# Side-chain replacements in a nanobody directed at a YbgC/YbaW thioester hydrolase

The surface covered by this nanobody lay on a YbgC/YbaW family acyl-CoA thioester hydrolase from Veillonellaceae. It comprised a largely hydrophobic loop, neighbouring helices bearing charged and nonpolar side chains, part of a strand, and a second loop nearer the C-terminus. All structures and binding outcomes described here were computed, and none was measured.

Target sequence: MFIYKRRVKFYETDGMQVVHHANYLRYFEEARVEYLREGKLDLTELMDEGIVFPIVEVDVKYHQSARYDEVLLIKTYLRKVDRARLVFEYEVVSEKSGALLTTGHTVNTYTDMHTGRIVRLPKEKLTALIDLSKGDRE

Starting nanobody sequence: QLQLVESGGGLVQAGGSMRLSCAASGTITGYIMGWHRQAPGKQRELVAKILSKSTKYDDSVKGRFTISRDNTKNTVYLQMNSLKVEDTAVYYCAAQPIEFLDEQYWGQGTQVTVSS

Modelled complex:
């Protein structure tokens, strides 16, 4: 589990000073990037070969609103890793109140940008992701 | 949203060279960057694309055009050599997020005219 900490910015809020629901997807993106960086898993070698990581599934549940200037703790879990997919889960918590604000689930695949086809993750990268996620898997 | 501004187009004689630039409003490292072109009366078509070190070119430009990127300047280049009259078109910079392949962001385009 990795905790990504960030503050809600004014431009992320709507006219009621609450976070617009679409911005949680951006928070999840930031969190999974930092998860992989913390694990020192560099995706550049895969991108050098033209591999991209499309999101194919998103599930978000909104429990309570987050407001302008609130500090968010985004608990990030790599729940499932196989040769075709990465499955992340997210829990967005208010640092001040401890309230659970939003939960999320995302699925990435691995795709060759030249052919458009789903590819299998190389074995060494799969092993590294399995090791990184060993506290998080269900 | 990433914003893109092209520059460097103009008039050039056949056989000549020209370099196009595309300045992005933010980091380009999470994007497939590309150049497309639209000739009069034709549909817009891919010319070249780049992700990290991986490149792909349309067959009509291989060996003559080179795409490159400078992540520190958030800029993508198209070096065009051995230009032909057939290369006359509006050239558009494009950015495609590596996680959202159905999304594509476009510049306003720059005219390239190749005279014989």
């Amino acid at each position: 589990m990795f905790i990504y900490k960030r503050r809600v910015k004014f431009y992320e809020t709507d006219g009621m000073q609450v976070v617009h629901h679409a911005n949680y997807l951006r928070y999840f993106e930031e969190a999974r990037v930092e998860y992989l960086r913390e694990g020192k898993l560099d995706l550049t070698e895969l991108m050098d070969e033209g591999i991209v990581f499309p999101i194919v599934e998103v599930d978000v549940k909104y429990h309570q609103s987050a407001r302008y200037d609130e500090v968010l703790l985004i608990k990030t879990y790599l729940r499932k890793v196989d040769r075709a997919r990465l499955v992340f889960e997210y829990e967005v918590v208010s640092e001040k109140s401890g309230a659970l604000l939003t939960t999320g689930h995302t699925v990435n695949t691995y795709t060759d940008m030249h052919t458009g086809r789903i590819v299998r993750l190389p074995k060494e990268k799969l092993t590294a992701l399995i090791d990184l996620s060993k506290g998080d898997r269900e | 949203q990433l914003q893109l501004v092209e520059s460097g187009g103009g008039l050039v004689q056949a056989g000549g060279s020209m370099r196009l630039s595309c300045a992005a409003s933010g980091t380009i490292t999470g994007y497939i960057m590309g150049w497309h072109r639209q000739a009069p009366g034709k549909q817009r078509e891919l010319v070249a694309k780049i992700l990290s070190k991986s490149t792909k070119y349309d067959d009509s430009v291989k060996g003559r055009f080179t795409i490159s990127r400078d992540n520190t300047k958030n800029t993508v280049y198209l070096q065009m050599n051995s230009l032909k009259v057939e290369d006359t078109a509006v050239y558009y910079c494009a950015a495609q997020p590596i996680e959202f392949l159905d999304e594509q962001y476009w510049g306003q385009g720059t005219q390239v005219t190749v005279s014989s």

Residues are numbered sequentially along each chain, without an antibody numbering scheme. In the starting model, the binder's CDR3 ran along target residues V52 to I55 and formed backbone hydrogen bonds with F53 and I55. CDR2 faced the target's M47, D48, G50, M113 and H114, while CDR1 touched V52 and M113. Each round altered the best design so far, termed the incumbent, and was compared with it.

## Round 1: E99W

The replacement E99W, in CDR3, ranked better than the starting design and became the incumbent. The glutamate had formed a salt bridge with target R32 and a hydrogen bond with N108, but had also sat close to the like charge of E29. Tryptophan kept the backbone hydrogen bond to target I55 and laid its side chain against E29, R32, V33, F53, I55 and N108. Broader packing and relief of charge repulsion probably outweighed the lost polar interactions.

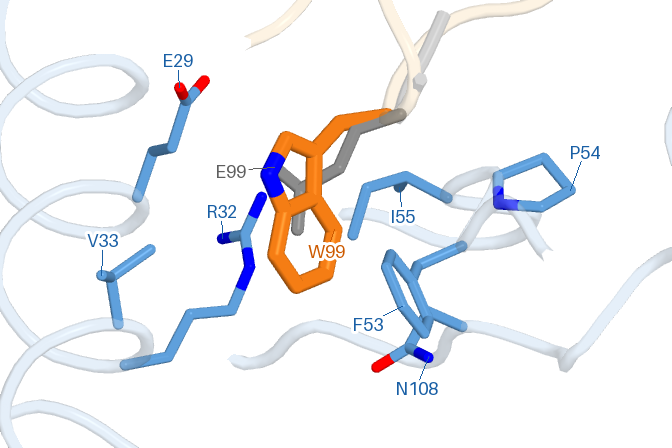
Binder replacement E99W, with the old side chain in gray, the new one in orange, and target E29, R32, V33, F53, P54, I55 and N108 in blue. Each close-up shows one of several predicted models, with close polar atoms joined by dashes; a bond that most other predictions lack is treated as absent in the text.

## Round 2: W99L

With W99L, the design ranked far worse, and tryptophan was retained. No reliable binding pose emerged, so the leucine's contacts could not be assessed. Leucine is hydrophobic but much smaller than tryptophan, and it may have been unable to span the space between the target's helix at V33 and its loop at F53.

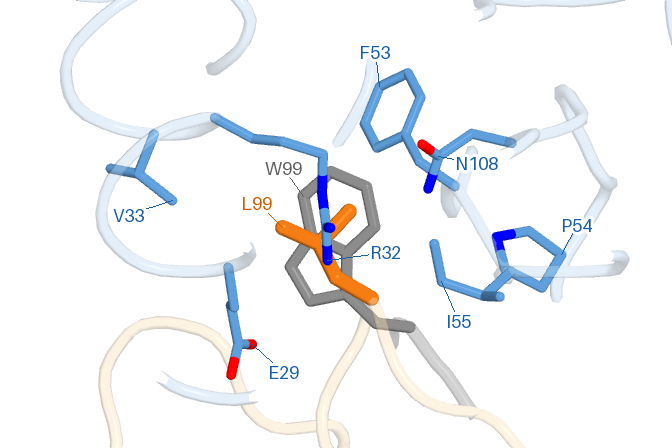
W99L in the binder, beside target residues including R32, V33 and F53.

## Round 3: W99R

Computed binding fell steeply with W99R, which was discarded. Arginine is long and could in principle pair with target E29, but the complex was too uncertain to show any such interaction. A flexible cation near target R32 was plausibly a poor substitute for a rigid aromatic ring.

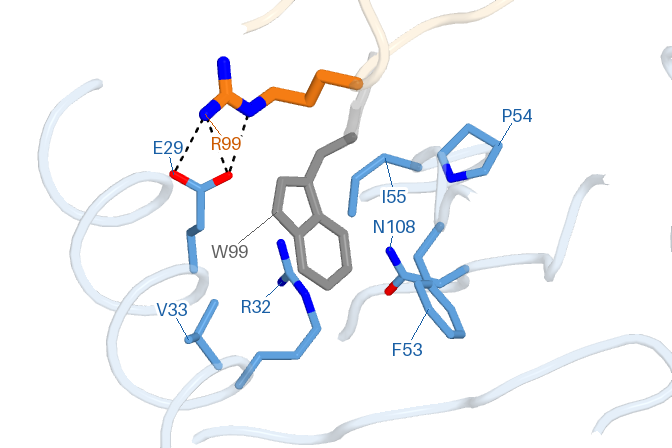
W99R, shown with target residues including E29, R32 and I55.

## Round 4: S52Y and I98Y

The pair S52Y in CDR2 and I98Y in CDR3 ranked far lower, and neither was kept. In the incumbent, S52 touched target M47 and hydrogen bonded to D48, while I98 rested against V52 and F53 and shared a backbone hydrogen bond with F53. The variant could not be placed with confidence. Either bulky tyrosine might have crowded the interface, but their effects could not be separated.

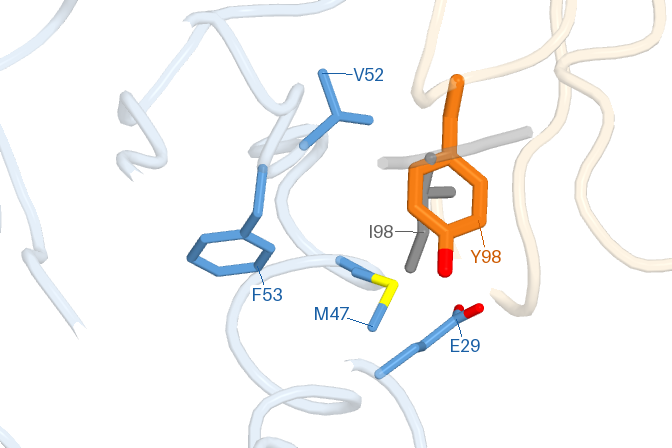
I98Y with target E29, M47, V52 and F53.

## Round 5: W99D

W99D ranked far below the incumbent and was set aside. Its binding geometry was unresolved. Aspartate removed the ring that had reached target V33 and F53, and it presumably also restored a negative charge near E29.

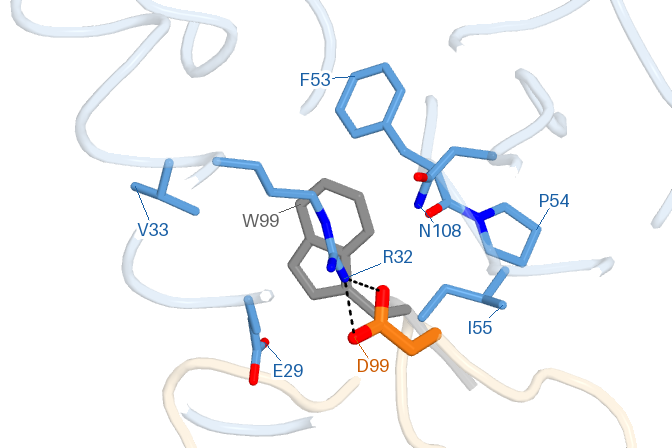
W99D among target residues including E29, R32 and N108.

## Round 6: W99S

The incumbent also survived W99S, which ranked far worse and gave no dependable model of the complex. Because serine is small and neutral, this result suggested that avoiding charge repulsion was insufficient, and that the tryptophan's extensive packing mattered in itself.

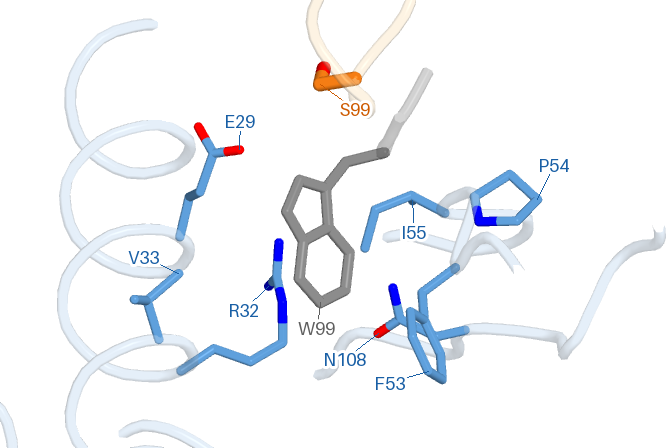
W99S and nearby target residues, including V33, F53 and I55.

## Round 7: S52G

Computed binding went up with S52G in CDR2, and glycine was carried forward alongside W99. The serine's hydrogen bond to target D48 disappeared, leaving only faint contact with M47 and D48. These losses did not explain the gain. Glycine permits backbone conformations that other residues disfavor, so it may have let the loop settle more comfortably against the end of the target helix.

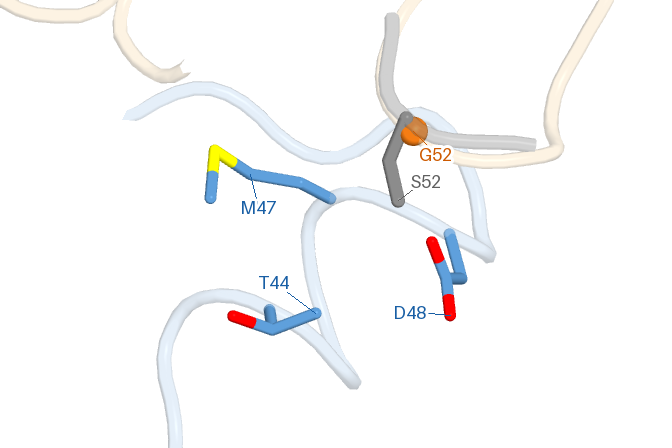
S52G next to target T44, M47 and D48.

## Round 8: K56Y

K56Y, also in CDR2, ranked higher and gave a new incumbent. The lysine had lain against target H114 and, in the preceding incumbent, hydrogen bonded to its backbone. Tyrosine only grazed H114, and binder L51 lost its contact with target G50. The contacts again offered no clear reason for the improvement.

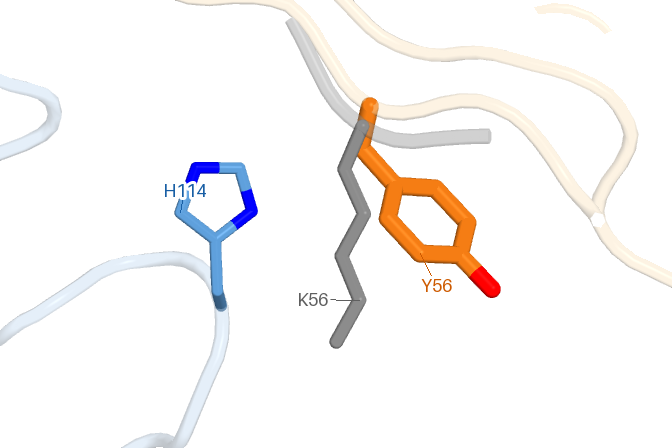
K56Y beside target H114.

## Round 9: Y56R and I98V

Together, Y56R in CDR2 and I98V in CDR3 ranked better, and both were adopted. Arginine restored substantial contact with target H114. Valine, although one carbon smaller, preserved what isoleucine had been doing in the incumbent: it touched target M47, V52 and F53 and held the backbone hydrogen bond to F53. The gain could have come from the renewed H114 contact, an easier fit at position 98, or both.

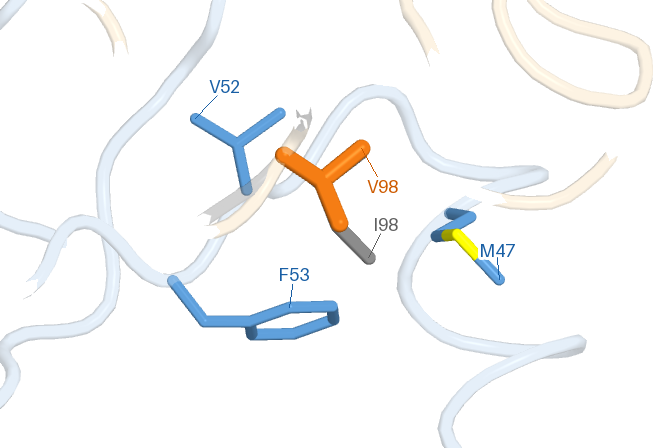
I98V with target M47, V52 and F53.

## Round 10: I32L

The CDR1 replacement I32L left the ranking essentially unchanged, so the incumbent kept isoleucine. Whereas isoleucine reached both V52 and M113 of the target, leucine reached only M113. The contact from this position to V52 therefore appeared dispensable, perhaps because binder V98 and L101 also covered that residue.

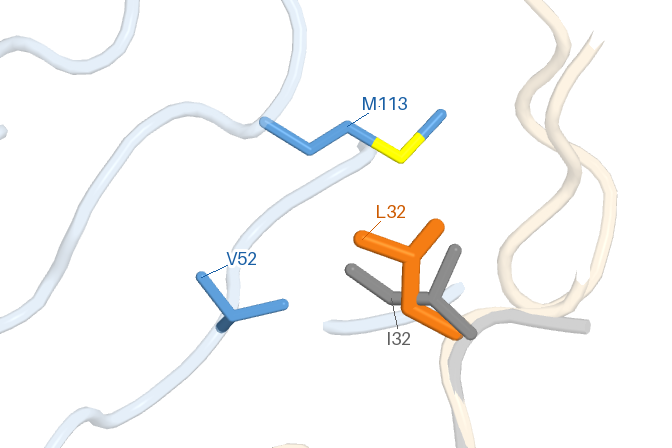
I32L alongside target V52 and M113.

## Round 11: W99L

Tried again in the updated incumbent, W99L ranked far lower and was rejected. As before, the tryptophan's contacts with the target's helix, loop and strand gave way to an uncertain pose. The intervening changes at binder positions 52, 56 and 98 evidently did not compensate for losing the ring.

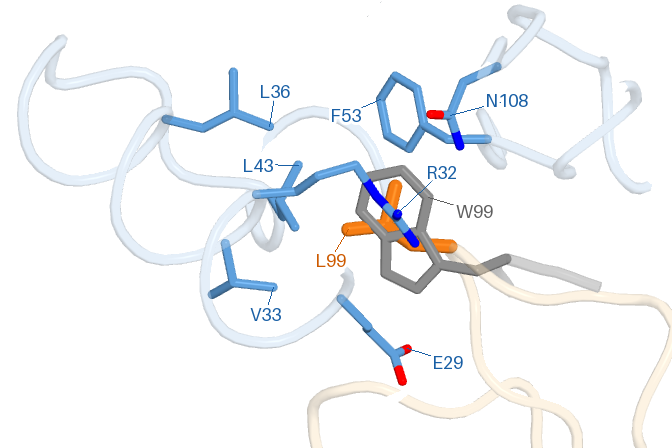
W99L with target residues including V33, L36, L43 and F53.

## Round 12: L101N

L101N in CDR3 sent computed binding sharply down and was not retained. Leucine had covered target V52 and P54, whereas asparagine merely brushed I55. The rest of the interface also shifted. Binder W99 lost its packing against target E29 and R32 and its backbone hydrogen bond to I55, while gaining contact with L36 and a backbone hydrogen bond to R32. Binder S54 gained a backbone hydrogen bond with target D48. The leucine thus seemed both to shield a nonpolar patch and to help hold CDR3 in register.

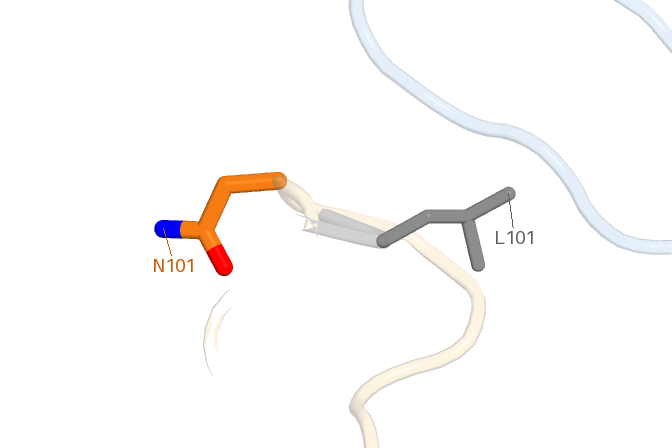
L101N, with the old binder laid onto the new pose and no target residue close enough to be drawn.

## Round 13: L51S

The design carrying L51S in CDR2 ranked far worse, leaving the incumbent in place. Leucine had nestled against target M47, G50 and M113, and no trustworthy pose was obtained with serine. A short polar side chain was probably unable to bridge the two methionines.

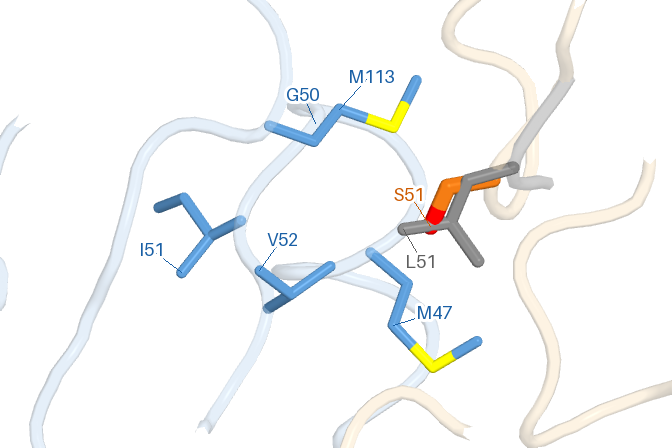
L51S with target M47, G50, I51, V52 and M113.

## Round 14: V98L

V98L in CDR3 ranked far lower, and valine stayed. The valine had fitted against target M47, V52 and F53, but the leucine variant's placement was uncertain. Since isoleucine had been accommodated here, shape was a likelier cause than volume. Valine and isoleucine both branch at the beta carbon and favor an extended backbone, which may have supported the hydrogen bond to F53.

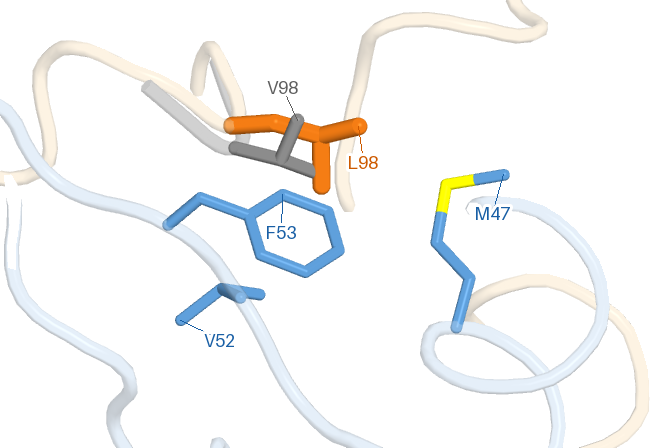
V98L beside target M47, V52 and F53.

## Round 15: R56Y and W99L

Combining R56Y with W99L lowered computed binding greatly, and both were dropped. The pair removed the arginine lying against target H114 and the broadly packed tryptophan, and it yielded no interpretable pose. W99L alone had caused a large loss in this same incumbent, so it was sufficient to explain the result, and the contribution of R56Y remained unknown.

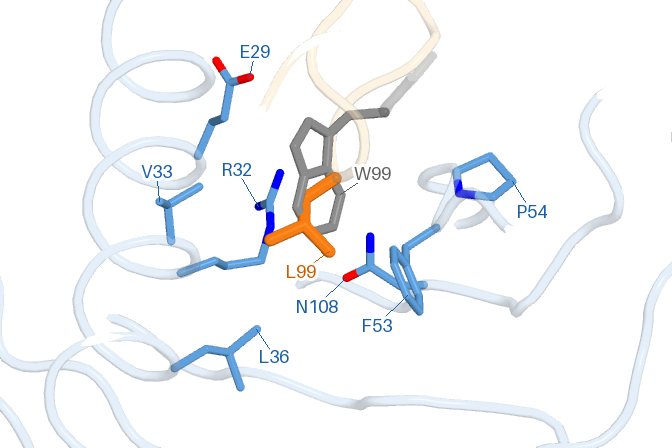
W99L among target residues including R32, V33, L36 and F53.

## Round 16: W99Q

W99Q ranked far worse and did not displace the incumbent. Glutamine kept the backbone hydrogen bond to target I55, touched E29 and F53, and hydrogen bonded to R32. It lacked, however, the tryptophan's packing against R32, V33, I55 and N108. An added polar bond apparently could not make up for a less completely filled site.

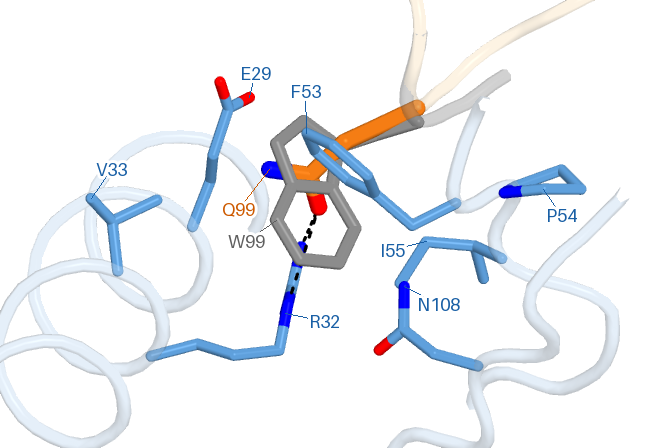
W99Q with target residues including E29, R32, F53 and I55.

## Round 17: I32L and W99S

The double replacement I32L and W99S ranked far below the incumbent and was discarded. Neither new side chain could be located reliably on the target. I32L alone had been about neutral, whereas W99S had been very damaging in an earlier incumbent, making loss of the tryptophan's packing the probable cause.

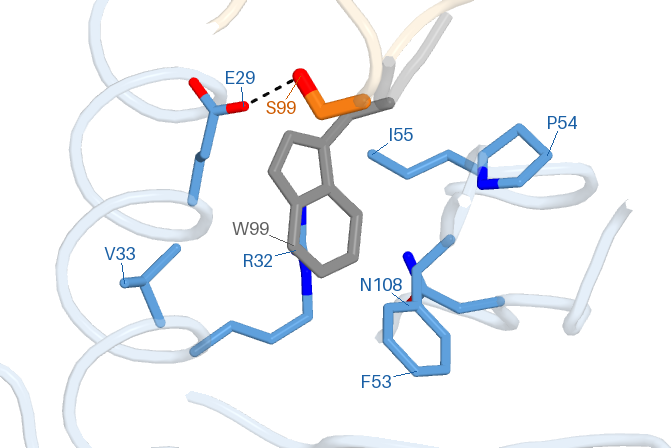
W99S near target residues including R32, V33, F53 and N108.

## Round 18: L51T

With L51T, computed binding dropped markedly, and leucine was kept. Threonine still touched target M47 and M113 but no longer reached G50. The penalty was large for so modest a change in contacts. Taken with L51S, it suggested that this site needed the length and nonpolar surface of leucine and accommodated a hydroxyl group poorly.

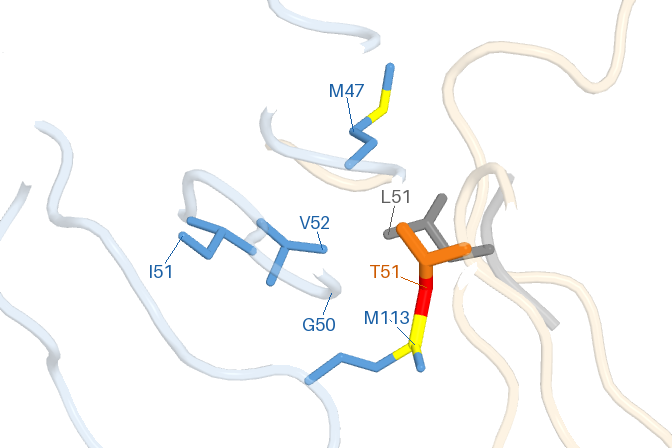
L51T beside target M47, G50, I51, V52 and M113.

## The resulting design and the target's preferences

The best design was the incumbent established in round 9. It differed from the start by S52G, K56R, I98V and E99W, ranked far better than the starting nanobody, and had a confidently predicted interface.

Final sequence: QLQLVESGGGLVQAGGSMRLSCAASGTITGYIMGWHRQAPGKQRELVAKILGKSTRYDDSVKGRFTISRDNTKNTVYLQMNSLKVEDTAVYYCAAQPVWFLDEQYWGQGTQVTVSS

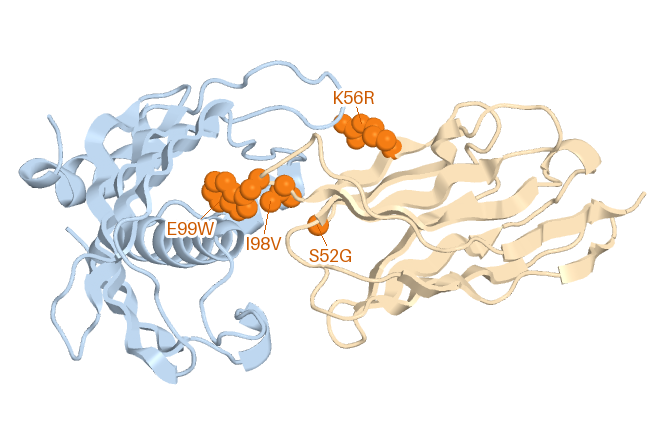
The whole final complex, with the target in pale blue, the binder in pale orange, and side chains that differ from the start as orange spheres.

The predictions favored a CDR3 that paired its backbone with target F53 and I55 and surrounded those bonds with closely fitting hydrophobic side chains. At binder position 99 they favored tryptophan, which outranked every aliphatic, polar or charged alternative tried. Position 98 suited a beta-branched valine or isoleucine, and position 101 suited a leucine covering target V52 and P54.

Outside CDR3, they favored leucine at binder position 51, against target M47, G50 and M113, and glycine over serine at position 52. Position 32 accepted isoleucine or leucine. Arginine at position 56 lay against target H114, although its benefit was never separated from that of I98V. Binder K49 and K53 contacted target M113 and D48 respectively, but were not varied.

The changes to avoid, according to these predictions, were removing the aromatic ring at binder position 99, placing small polar residues at 51 or 101, and using leucine at 98 or tyrosines at 52 and 98 together. On this surface, predicted binding appeared to depend more on the shape and fit of nonpolar side chains than on additional side-chain hydrogen bonds.